# Shaping a minibinder against a Dorea RNase H domain

This site on the RNase H type-1 domain-containing protein from Dorea poses a mixed chemical problem. Hydrophobic and aromatic side chains lie among charged residues and exposed backbone, across strands, loops and helices. A binder must cover the nonpolar surface while finding partners for the polar groups it takes away from water.

Target sequence: MFRVDIYIVTKCSSNSKTLGKYGFVCTCAKKSGEIGKIQDTGQIKGTRHETEVKAITEALSRLNQSCEVHIHCEDTFVVNMIDYRIYEWAGNDFRKTNGKPIANAEGWQKLWKKMQGHLIRMEKGRHNYSDEIRKIMEDT

Starting minibinder, 88 residues: QDFKLDLTPEEQRQLQFLAGLQNLIRPMSKSQKAQAKKADGKTPEEQKAVLLAAASTPEEKAKIEKLMAKYPGYSAGPGQFTEMIGRQ

Here is the predicted structure of the unmutated complex.
């Protein structure tokens, strides 16, 4: 099984919409034993959670084949939504039971589309690339 | 800056099957999870039977049948079925 690990860091000061910065690293061990690695940063005007969702979506967009993807993300709310709630939301057009859209419906819909075709595993907590990514984000 | 992987077409289809399976799995009771563990690493027929037994609507059953028909002979490998079912 081919595994890709995605490591996410976000920097956003509040739950209010602000300039949210993010960075990610994607790694894989190729069949040769070589380690593939890419990294990038970006920003979005959004809340803490919206910034995290955007970061994950952008990192997944860099994959061009179906993979087993382990996503290392420190935002436990976002981890829990991807593990459980997003499957329910997708089955109901990203709407609440009263028919109104969920918060950040567009962001969750884009993420859901990028998840398709991949086996997704969420890994919460601090990860091995946290400090490296924060340094990359400081240089941008 | 796209990540290029060296998967074979067969490996790609296995992952596509697992991704489809992940989309179909619903929360299961402790008793249903125990029964599902017995199908871990087993045949497509054994895993399908577990999924159908846990399905609550004709629509859910139809989705399971459609997935299995699209990927004949495919099943989740050792540890994979249990992990998908154990997610909450």
């Amino acid at each position: 099984m081919f595994r890709v690990d995605i490591y996410i860091v976000t920097k956003c000061s509040s739950n209010s919409k602000t300039l949210g910065k993010y960075g990610f690293v994607c790694t894989c061990a190729k069949k040769s034993g070589e380690i593939g690695k890419i990294q990038d940063t970006g920003q979005i005007k959004g809340t803490r959670h919206e910034t995290e969702v955007k970061a994950i979506t952008e990192a997944l967009s860099r994959l061009n084949q179906s993979c087993e993807v382990h996503i290392h993300c420190e935002d436990t709310f976002v981890v829990n939504m991807i593990d459980y709630r997003i499957y329910e939301w997708a089955g109901n057009d990203f709407r609440k039971t009263n028919g109104k859209p969920i918060a950040n419906a567009e962001g969750w819909q884009k993420l859901w589309k990028k998840m398709q075709g991949h086996l997704i595993r969420m890994e919460k907590g601090r990860h091995n690339y946290s400090d490296e990514i924060r340094k990359i984000m400081e240089d941008t | 800056q796209d990540f290029k992987l060296d998967l074979t077409p067969e490996e790609q289809r296995q992952l596509q099957f697992l991704a489809g399976l992940q989309n179909l799995i619903r929360p299961m009771s402790k008793s249903q999870k125990a029964q599902a563990k017995k199908a871990d690493g087993k045949t497509p027929e054994e895993q399908k039977a577990v999924l159908l037994a846990a399905a609550s609507t004709p629509e859910e059953k139809a989705k399971i049948e459609k997935l299995m028909a699209k990927y004949p002979g495919y099943s989740a490998g050792p540890g994979q079925f249990t992990e998908m079912i154990g997610r909450q």

All structures and outcomes here are computed predictions of binding, not measurements. Each variant is made from, and compared with, the best design so far, called the incumbent.

## The binder's N-terminal loop and helix 5

The substitution D2→A is predicted to be harmless, but brings no gain. In the binder's N-terminal loop, D2 only grazes target S61, R62 and N64, and alanine still grazes the latter two, so there seems little to lose locally. Binder R87 gives up its hydrogen bond to the backbone of target I120 without evident cost. The starting design stays.

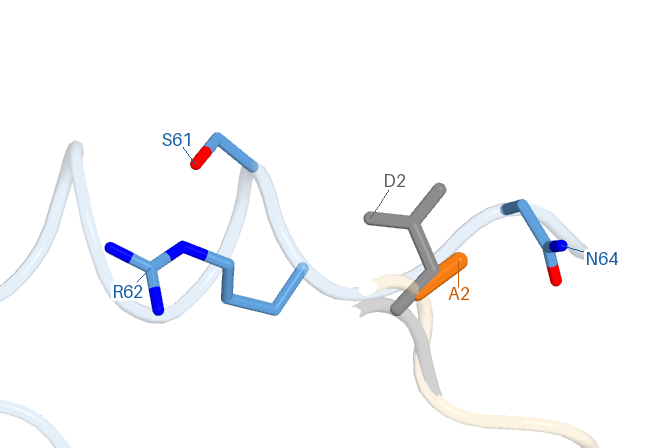
D2→A beside target S61, R62 and N64, with the old side chain gray, the new one orange and target residues blue. The close-ups each come from a single predicted structure, whose polar contacts are dashed; some don't hold up in repeat predictions, and the text doesn't count them.

Reversing a charge in helix 5 with E83→R is predicted to be tolerated, leaving the incumbent in place. Binder E83 forms a salt bridge with target R121, whereas arginine packs on the same residue and brings like charges together. Binder Q12 also loses its hydrogen bond to the backbone of target S66. The salt bridge apparently contributes little, perhaps because water screens it.

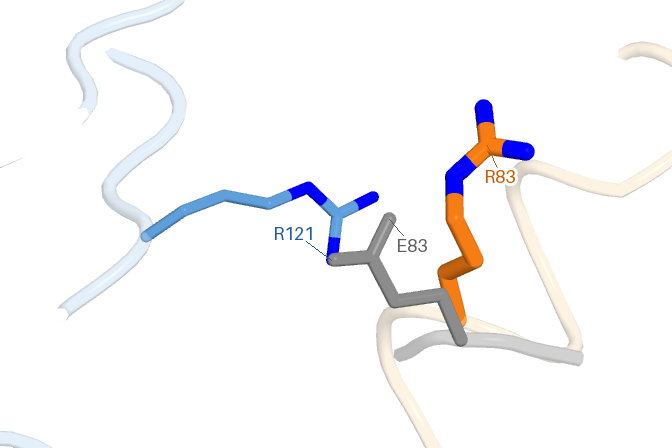
E83→R beside target R121.

D6→P, in the N-terminal loop, is predicted to be harmful and is dropped. Binder D6 lies against target F2 and K31 and hydrogen-bonds with K31, partly through its own backbone. Proline lacks an amide hydrogen and restricts the chain, which could disrupt this arrangement, but the variant cannot be placed reliably enough to tell.

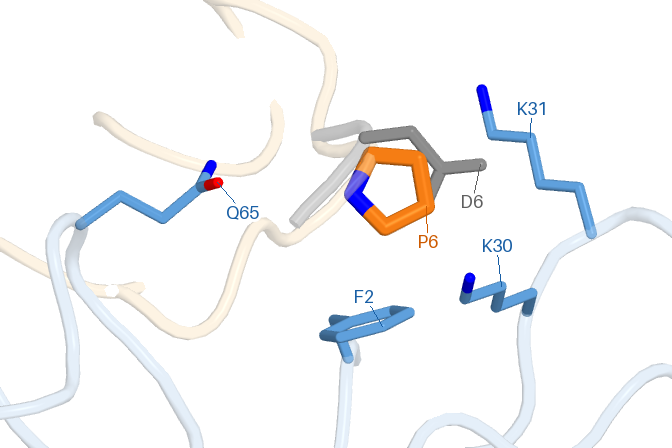
D6→P with target F2, K30, K31 and Q65.

For F3→L, the prediction is that the change is helpful. Binder F3 sits in a largely hydrophobic patch formed by target V4, C26, T27, C28, G36, K37, I38 and L63. Leucine keeps all but T27, along with the backbone hydrogen bond to target R62. Nearby, binder D2 now rests on target R62, and the backbone bond to target Q65 passes from binder L5 to L7. A smaller, more flexible side chain may let the loop settle better. This variant becomes the incumbent.

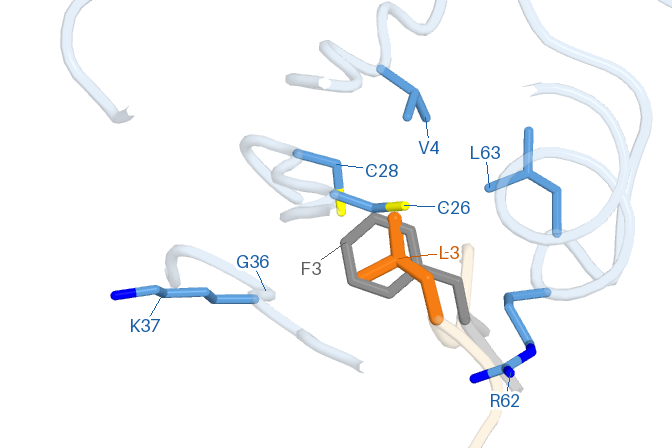
F3→L among target V4, C26, C28, G36, K37, R62 and L63.

## Helix 1 and the binder's loops

Together, D2→N and A19→G are predicted to be advantageous, and both are carried forward. Asparagine keeps the contact with target R62 while removing a charge. In helix 1, A19 presses against target G117 and H118, whereas glycine only brushes H118 and L119. Binder L15 gains contact with target E68, and binder Q22 loses hydrogen bonds to target Y87 and R121. These shifts offer no clear explanation, and neither substitution can be credited alone.

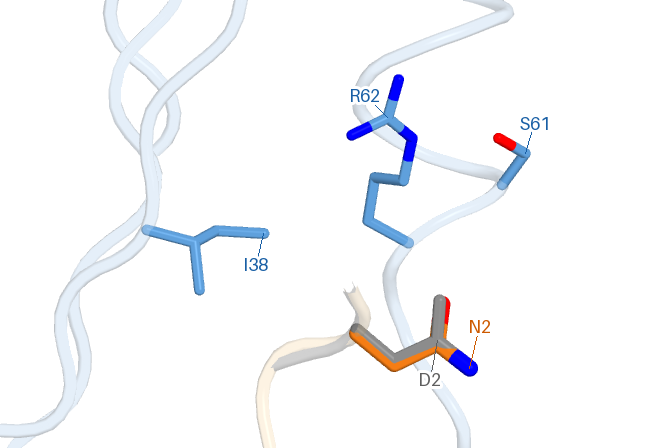
D2→N near target I38, S61 and R62.

Y74→H is predicted to be strongly helpful and joins the incumbent. Neither side chain at this loop position makes lasting contact with the target. Elsewhere, however, binder R26 gains a salt bridge to target D83 and a hydrogen bond to its backbone, while binder P27 settles against target Y87. The effect is probably indirect, perhaps a change in the binder's own packing that repositions the end of helix 1.

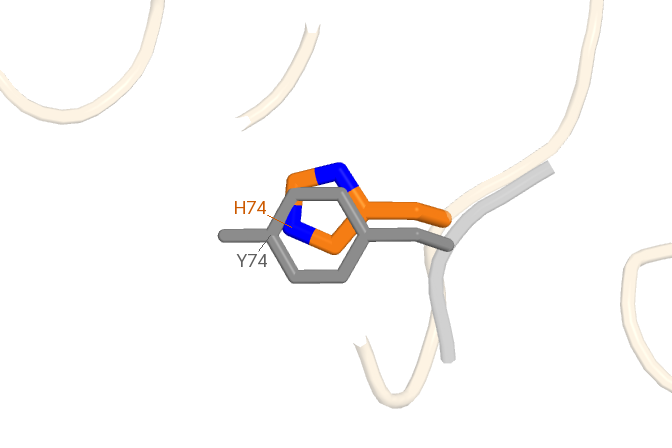
Y74→H, with no target residue close enough to be drawn.

At the binder's C-terminus, Q88→L is predicted to be severely damaging and is discarded. Both side chains merely skim target Y84, so the added hydrophobicity finds little to cover. Although binder L5 gains contact with target F2, binder R26 loses its bonds to target D83, and binder P27 leaves target Y87. Those losses may account for the result.

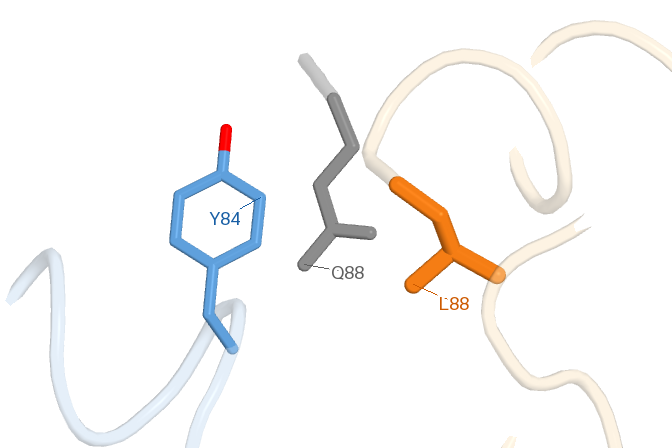
Q88→L beside target Y84.

Pairing L18→E with R26→S in helix 1 is predicted to be harmful, so neither is kept. Glutamate still lies against target L119, but puts a charge beside a nonpolar side chain. Serine retains contact with target Y87 and loses arginine's bonds to target D83. Either change could be responsible, and a new hydrogen bond from binder Q80 to target R121 does not compensate.

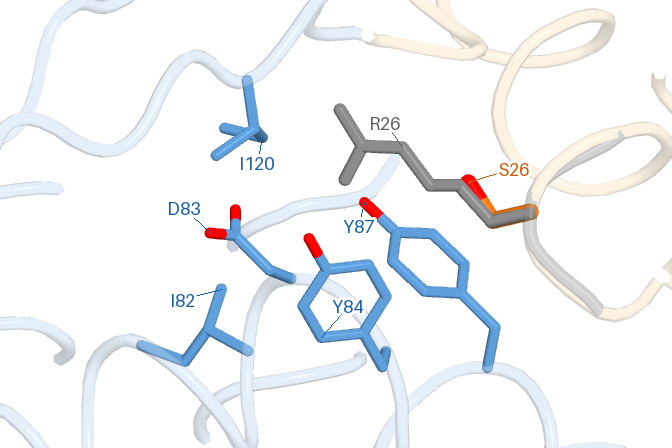
R26→S with target I82, D83, Y84, Y87 and I120.

N23→S, also in helix 1, is predicted to be very damaging and is set aside. Binder N23 rests on target W112 and hydrogen-bonds to target Q116, while the shorter serine hardly reaches either. Binder R26 also loses its hold on target D83 and Y87, suggesting that asparagine helps position this whole stretch of helix.

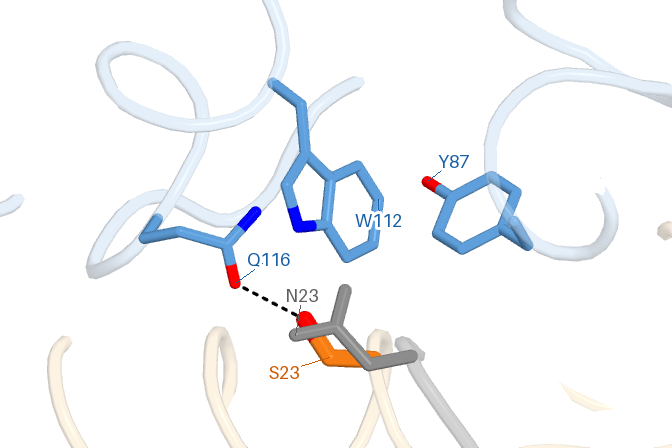
N23→S near target Y87, W112 and Q116.

## Around target Q65 and S66

The combination of Q12→S and Q80→Y is predicted to be harmless, without displacing the incumbent. In helix 1, serine gives up glutamine's packing against target Q65 and only grazes S66. In helix 5, tyrosine makes fuller contact with target L119 than glutamine does. A loss and a gain may cancel, or both may be unimportant.

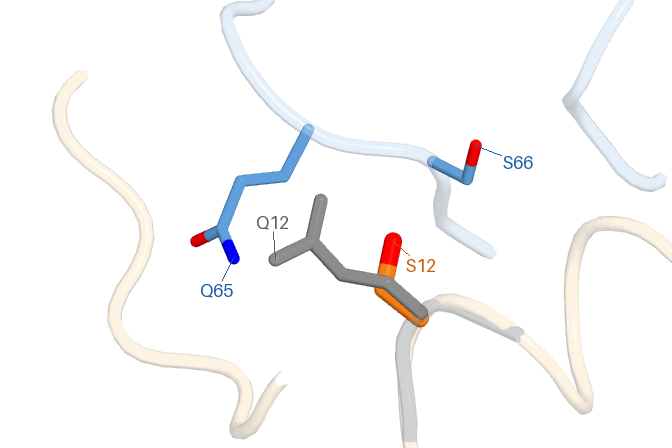
Q12→S beside target Q65 and S66.

A variant carrying L7→I and R26→V is predicted to be highly harmful and is not adopted. In the N-terminal loop, isoleucine touches target F2 and Q65 but lacks leucine's backbone hydrogen bond to Q65. Valine in helix 1 makes no lasting target contact, forfeiting both D83 and Y87. Branching next to the backbone may suit neither position, though the two effects cannot be separated.

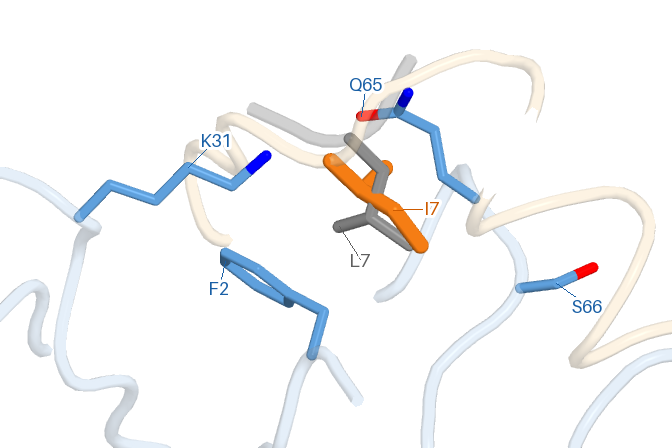
L7→I with target F2, K31, Q65 and S66.

Q16→T in helix 1, combined with K33→A in helix 2, is predicted to be strongly damaging, and the incumbent stands. Threonine turns a glancing contact with target S66 into a hydrogen bond, while alanine loses lysine's faint touch on target Y84. Elsewhere, binder L5 leaves target V4, binder Q22 leaves target Y87, and binder R26 loses its hydrogen bond to the backbone of target D83. These scattered losses may outweigh the new bond.

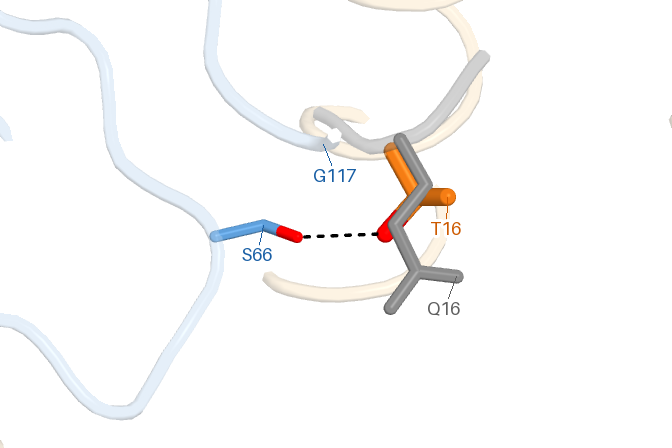
Q16→T near target S66 and G117.

## The hydrophobic patch and the binder's helices

In the N-terminal loop, L5→M is predicted to be tolerated, though with no benefit, so leucine stays. Both side chains touch target Q65 and C67, and methionine trades target V4 and C28 for F2 and L63. The position seems able to accommodate different nonpolar chains of similar size.

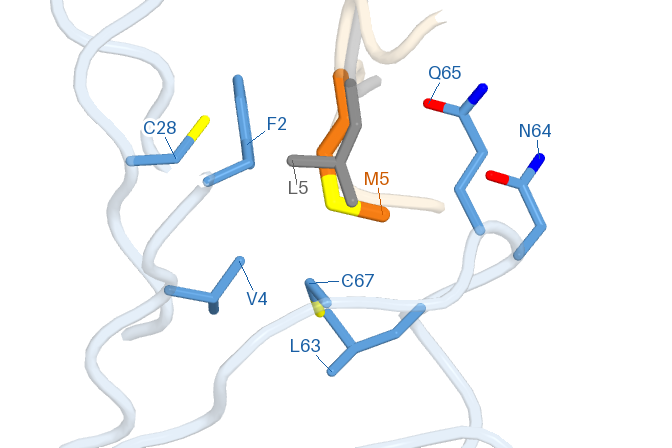
L5→M among target F2, V4, C28, L63, Q65 and C67.

Introducing L3→Y with L7→R is predicted to be very harmful, and both are dropped. In the incumbent, L3 occupies the patch around target V4 and C28, and L7 lies against target F2. The variant has no reliable modelled placement. Burying a hydroxyl or a charge could be costly at these sites, but that remains conjecture.

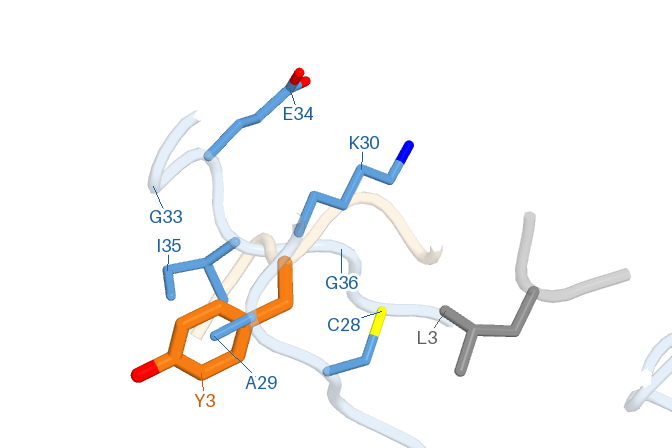
L3→Y, with the variant laid onto the incumbent's pose, near target C28, A29, K30, I35 and G36.

I85→F in helix 5 is predicted to be damaging and is not kept. Neither residue steadily touches the target, yet binder R26 loses its contacts with target D83 and Y87. The larger ring may disturb the binder's internal packing and shift helix 1.

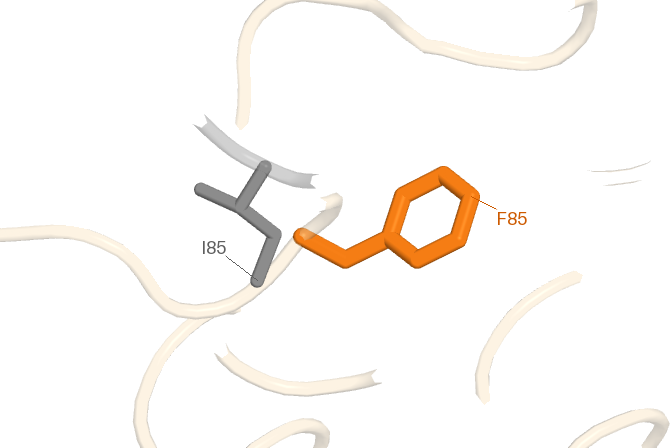
I85→F, with no target residue near enough to be shown.

Lengthening a helix 1 side chain with N23→Q is predicted to be severely harmful, so asparagine remains. Glutamine preserves the packing on target W112 and the hydrogen bond to Q116, and also touches target Y87. However, binder Q22 loses contact with that tyrosine, and binder R26 loses its bonds to target D83. The extra methylene may push these neighbours out of position.

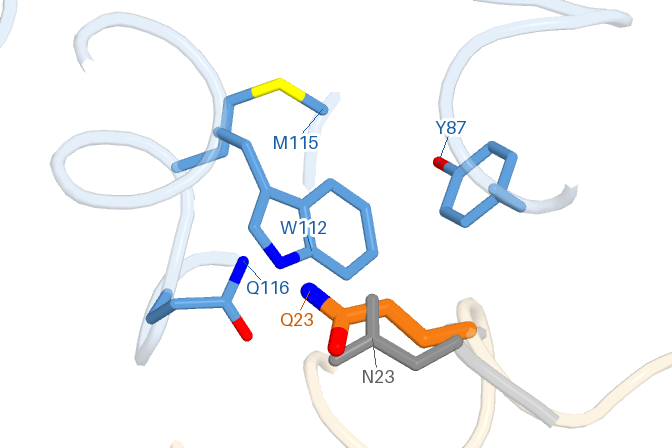
N23→Q with target Y87, W112, M115 and Q116.

## The whole interface

The best design carries D2→N, F3→L, A19→G and Y74→H. It is predicted to bind far better than the starting design, and its interface is modelled with confidence.

Final sequence: QNLKLDLTPEEQRQLQFLGGLQNLIRPMSKSQKAQAKKADGKTPEEQKAVLLAAASTPEEKAKIEKLMAKYPGHSAGPGQFTEMIGRQ

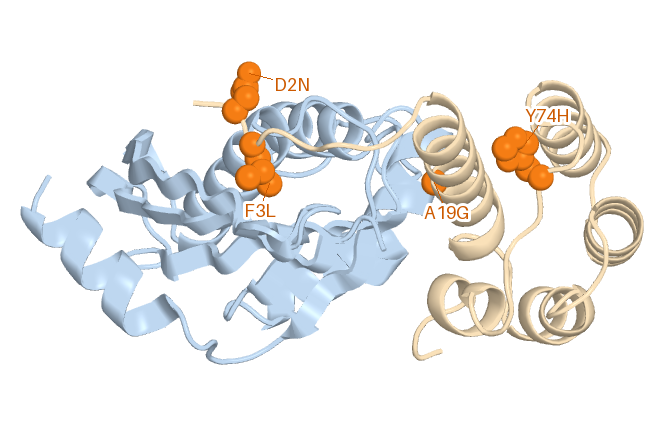
The final complex, with the target pale blue, the binder pale orange and side chains that differ from the start as orange spheres.

In the binder's N-terminal loop, the predictions favor nonpolar side chains supported by backbone hydrogen bonds to target K31, R62 and Q65. Leucine is preferred to phenylalanine at position 3, leucine or methionine serves at 5, and L7 covers target F2. Proline at 6 is disfavored, as is tyrosine at 3 combined with arginine at 7.

In helix 1, they favor asparagine at 23 against target W112 and Q116, where both shorter serine and longer glutamine fare much worse. They also point to a long, positive side chain at 26 reaching target D83. Binder R26 is never substituted alone, but every variant seen to lose a bond from it to D83 is predicted to bind less well.

By comparison, the charges at binder positions 2 and 83 appear dispensable. The predictions favor histidine at 74 and disfavor phenylalanine at 85 and leucine at 88, so residues that scarcely meet the target also deserve care, probably because they influence how helix 1 is presented.